Student: The target is an NAD(P)H-dependent oxidoreductase from Nostoc sp.: MPHFTPELDGDTLPTSVRDWRAVLEKYDGVIISTPEYAYGMPGVLKNALDWIVSSGELVGKPVATISASPSELGGSKAHASLVLTLTALAANLVEGGSVTISFIGKKLNANGELTDLNTVQSLKFLLDALVRGIIDNRK
The starting binder is an antibody Fv: VH: EVQLQQSGAELVKPGASVKLSCTASGFTFKYYYMHWVKQRPEQGLEWIGRINTRFGLTKYDPKFQGKATITADTSSNAAYLQLSSLTSEDTAVYFCARDDGTLDYWGQGTLVTVSS VL: DIVLTQSPASLAVSLGQRATISCRASESVTSNGYKRLHWYQQKPGQPPKLLIYRASNLESGIPTRFSGSGSRTDFTLTINPVEADDVATYYCQQSSIYSVAFGGGTKLEIK
Where do they meet?

Tutor: Mainly along the target helix from Lys124 to Arg138, and at Lys139 just beyond. Every structure and binding effect here is computed, not measured. Binder residues are marked HC (heavy chain) or LC (light chain), unmarked ones are the target's, and each chain is numbered sequentially.

Student: HC Leu57, in CDR-H2, rests against Lys124 and Asp128. Is phenylalanine in its place worth synthesizing for tighter binding?

Tutor: Yes, predicted binding improves, making this the baseline. The ring keeps both contacts and reaches Leu127, as does HC Phe55, probably burying more hydrophobic surface.

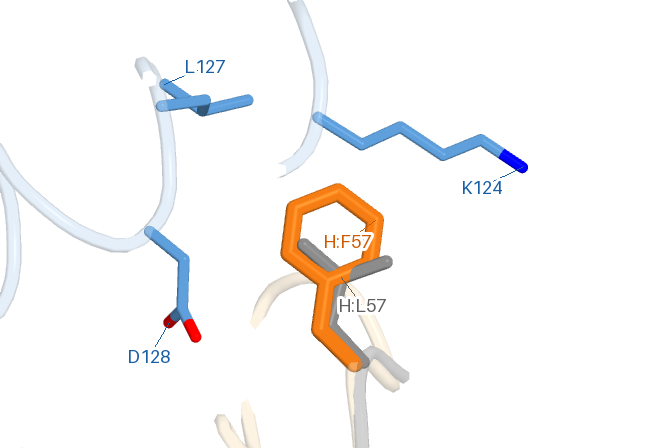
Phenylalanine (orange) in place of HC Leu57 (gray), with target Lys124, Leu127 and Asp128 (blue). The close-ups each come from a single predicted structure, whose polar contacts are dashed; the text counts only contacts that most of the models share.

Student: True or false: with asparagine in place of HC Phe57, which touches those three residues, binding falls below the baseline.

Tutor: True, predicted binding is far worse, and no reliable pose emerges. A small polar group presumably cannot cover Leu127.

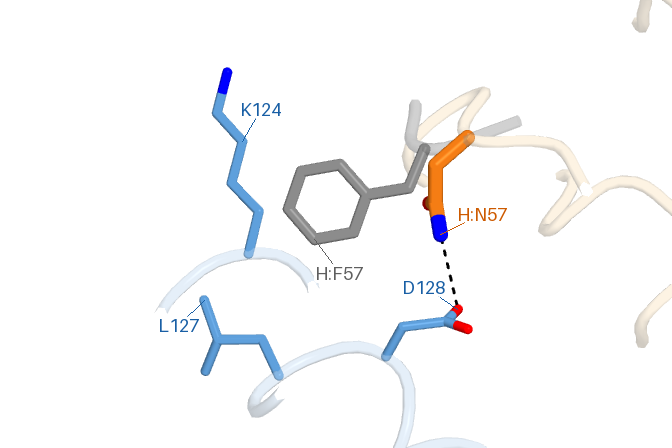
Asparagine in place of HC Phe57, with Lys124, Leu127 and Asp128.

Student: HC Lys59, in CDR-H2, grazes Phe125. Does phenylalanine in its place damage the interface?

Tutor: No, binding is expected to hold. The ring settles against Phe125, but LC Ile97 and LC Tyr98 lose that contact, suggesting an even trade. The baseline stays.

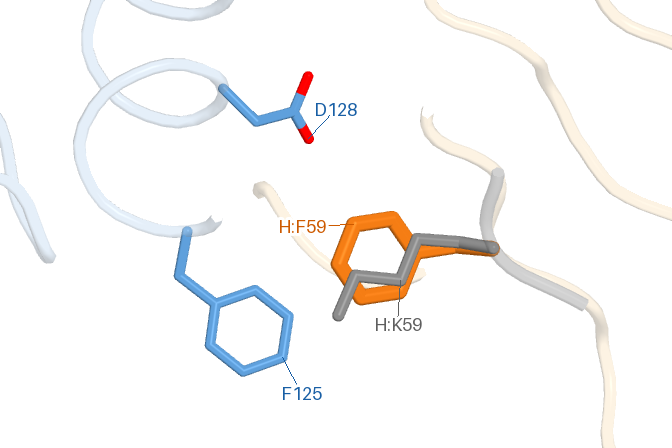
Phenylalanine in place of HC Lys59, with Phe125 and Asp128.

Student: HC Phe55, in CDR-H2, touches Leu127. Does proline in its place retain, exceed or fall short of baseline binding?

Tutor: It falls far short in the prediction, with no dependable pose. Proline removes the aromatic ring and may distort the loop.

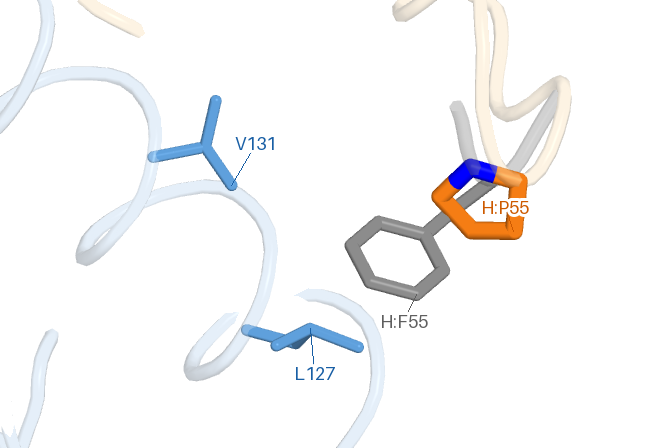
Proline in place of HC Phe55, overlaid on the earlier pose, with Leu127 and Val131.

Student: HC Tyr31, in CDR-H1, hydrogen-bonds through its backbone to Arg138, and HC Asp99, in CDR-H3, salt-bridges Arg132. Is a design with glutamine and valine in their respective places worth making?

Tutor: No, it is predicted to bind far worse and cannot be placed confidently. Losing the salt bridge is a plausible cause, but neither replacement is tested alone.

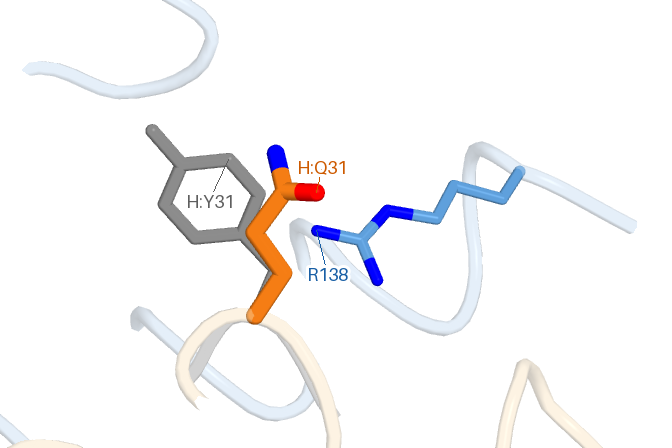
Glutamine in place of HC Tyr31, overlaid on the earlier pose, with Arg138.

Student: Take aspartate in place of HC Phe57, which covers Leu127, and leucine in place of HC Asp99, Arg132's partner. True or false: binding weakens.

Tutor: True, modelled binding drops sharply, leaving no trustworthy pose. Repulsion from Asp128, lost packing or the missing salt bridge could each contribute.

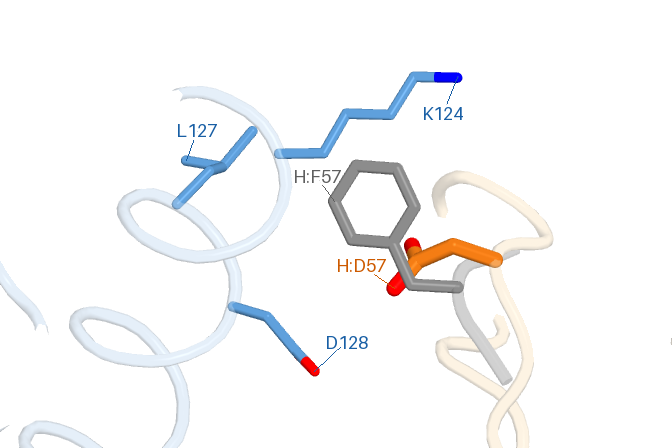
Aspartate in place of HC Phe57, overlaid on the earlier pose, with Lys124, Leu127 and Asp128.

Student: HC Tyr33, in CDR-H1, lies against Asp128, Val131, Arg132 and Ile135, hydrogen-bonding to Asp128 and Arg132. Does phenylalanine in its place harm the interface?

Tutor: No, predicted binding benefits, and this becomes the baseline. The hydrogen bonds go, the packing stays, and LC Arg54 gains a salt bridge to Asp136. Perhaps the hydroxyl's bonds do not repay the cost of burying it.

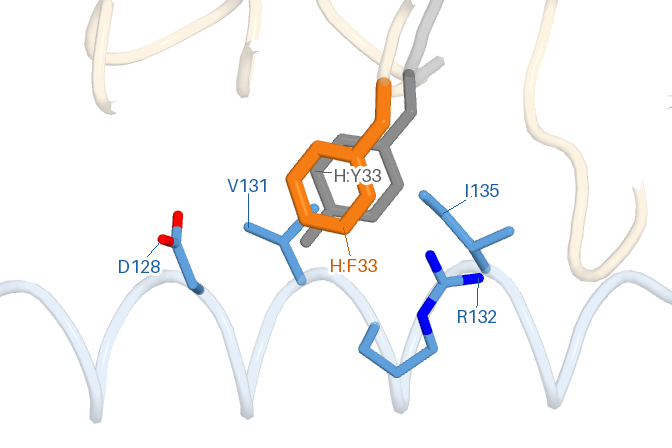
Phenylalanine in place of HC Tyr33, with Asp128, Val131, Arg132 and Ile135.

Student: HC Asp100, in CDR-H3, salt-bridges Lys139. Does tyrosine in its place match, beat or trail the baseline?

Tutor: It trails in computed binding. Tyrosine reaches Ile135 and Arg138, apparently too little to offset losing the salt bridge and HC Tyr31's bond to Arg138.

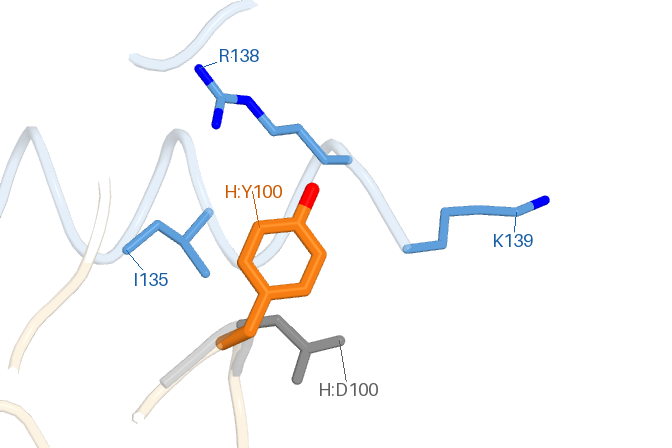
Tyrosine in place of HC Asp100, with Ile135, Arg138 and Lys139.

Student: Is arginine in place of HC Phe33, which contacts Asp128, Val131, Arg132 and Ile135, worth synthesizing?

Tutor: No, expected binding is far worse, without a convincing pose. A positive charge probably suits neither the hydrophobic patch nor neighbouring Arg132.

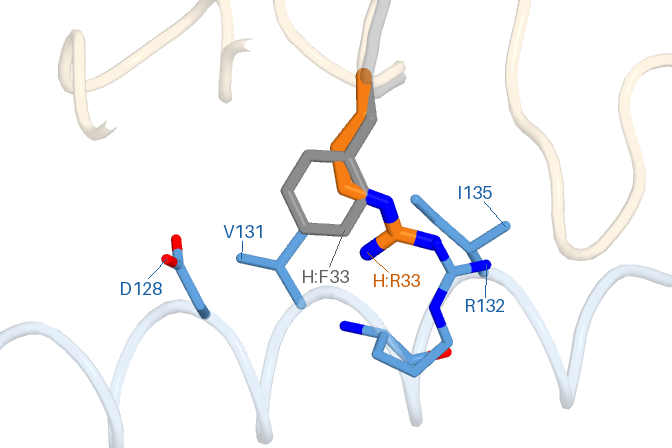
Arginine in place of HC Phe33, overlaid on the earlier pose, with Asp128, Val131, Arg132 and Ile135.

Student: LC Tyr98, in CDR-L3, leans on Phe125. True or false: phenylalanine in its place weakens binding.

Tutor: False, predicted binding is about the same. The ring still meets Phe125, so the hydroxyl seems dispensable. The baseline keeps tyrosine.

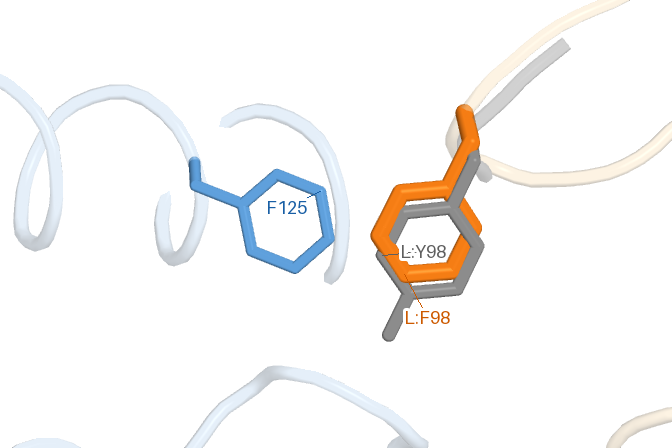
Phenylalanine in place of LC Tyr98, with Phe125.

Student: Consider arginine in place of HC Tyr31, whose backbone bonds to Arg138, with asparagine in place of LC Ser95, a CDR-L3 residue without lasting target contact. Does the interface suffer?

Tutor: No, modelled binding improves, and both enter the baseline. Arginine keeps the backbone bond, salt-bridges Asp28 and lies against Arg138 despite their like charges, while asparagine only brushes Arg132. HC Phe55 also gains Val131. The new salt bridge may help, but neither replacement can be credited alone.

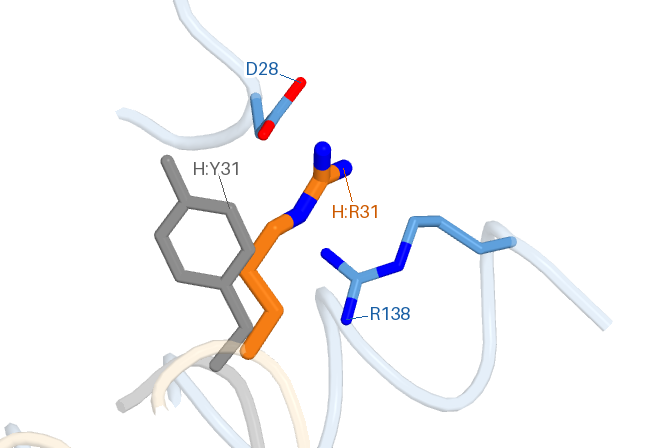
Arginine in place of HC Tyr31, with Asp28 and Arg138.

Student: LC Tyr53, in the framework, touches Lys139. Does serine in its place retain, exceed or fall short of baseline binding?

Tutor: It is predicted to fall short. Serine makes no stable contact, and LC Arg54 loses its hold on Lys139 and the Asp136 backbone, possibly loosening this edge.

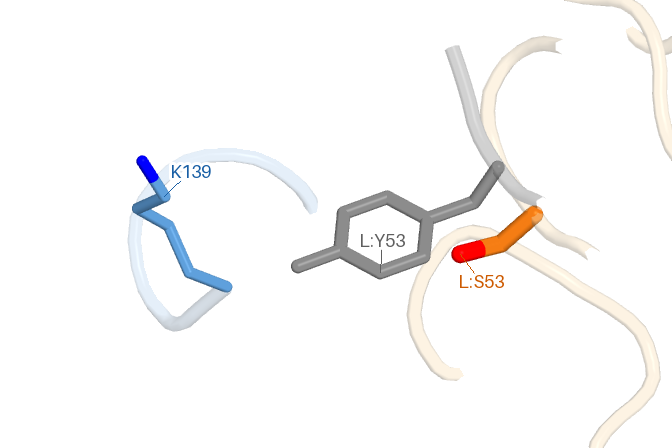
Serine in place of LC Tyr53, with Lys139.

Student: On this baseline, is tyrosine in place of HC Asp100, Lys139's partner, worth making?

Tutor: No, predicted binding is again worse. Tyrosine meets Arg138, but the Lys139 salt bridge disappears, as does the one from HC Arg50 to Asp128. Charge pairing seems more useful here than bulk.

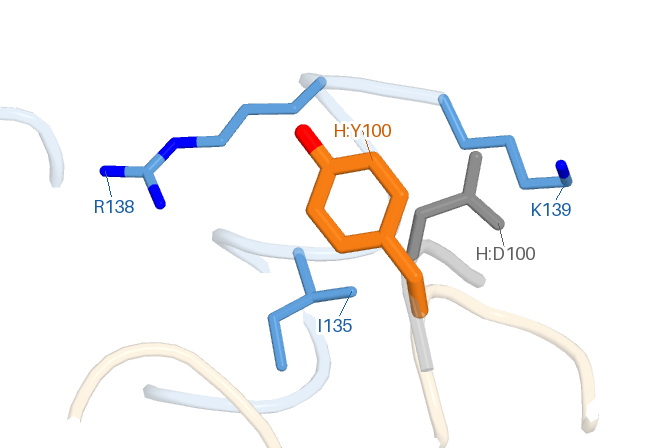
Tyrosine in place of HC Asp100, with Ile135, Arg138 and Lys139.

Student: Take tyrosine in place of HC Phe57, on Lys124, Leu127 and Asp128, plus glutamate in place of HC Asp100, on Lys139. True or false: binding declines.

Tutor: True, computed binding is weaker. Tyrosine keeps all three contacts, while glutamate only skims Ile135, Arg138 and Lys139, without the salt bridge. Its extra length may misplace the charge, though the tyrosine could also matter.

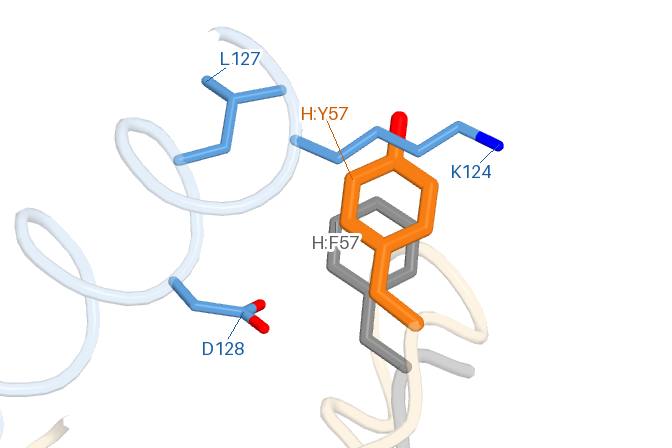
Tyrosine in place of HC Phe57, with Lys124, Leu127 and Asp128.

Student: Does glycine in place of LC Tyr53, which rests on Lys139, damage the interface?

Tutor: No, predicted binding holds, and the baseline stays. That contact vanishes, along with LC Glu59's salt bridge to Lys139. The contacts do not explain why glycine is tolerated when serine is not.

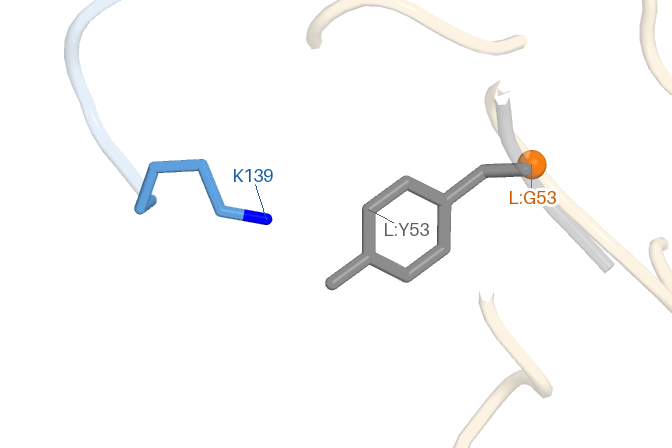
Glycine in place of LC Tyr53, with Lys139.

Student: Which design is best overall?

Tutor: The one with HC Arg31, HC Phe33, HC Phe57 and LC Asn95. It is predicted to bind far better than the start, with moderate confidence in its interface: VH: EVQLQQSGAELVKPGASVKLSCTASGFTFKRYFMHWVKQRPEQGLEWIGRINTRFGFTKYDPKFQGKATITADTSSNAAYLQLSSLTSEDTAVYFCARDDGTLDYWGQGTLVTVSS VL: DIVLTQSPASLAVSLGQRATISCRASESVTSNGYKRLHWYQQKPGQPPKLLIYRASNLESGIPTRFSGSGSRTDFTLTINPVEADDVATYYCQQNSIYSVAFGGGTKLEIK

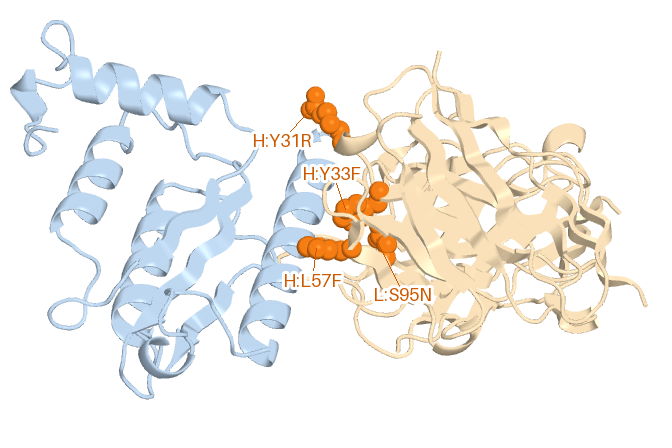
The final complex, with the target pale blue, the binder pale orange and the replaced side chains as orange spheres.

Student: What does this target want from a binder?

Tutor: The predictions favor nonpolar rings at HC 33, 55 and 57, covering Leu127, Val131 and Ile135. Around them they favor matched charges, most clearly aspartate at HC 100 for Lys139. HC Asp99 facing Arg132, HC Arg31 facing Asp28, and LC Asn95 have support only from paired replacements. Either tyrosine or phenylalanine serves at LC 98.

They argue against asparagine at HC 57, proline at HC 55, arginine at HC 33, tyrosine at HC 100 and serine at LC 53.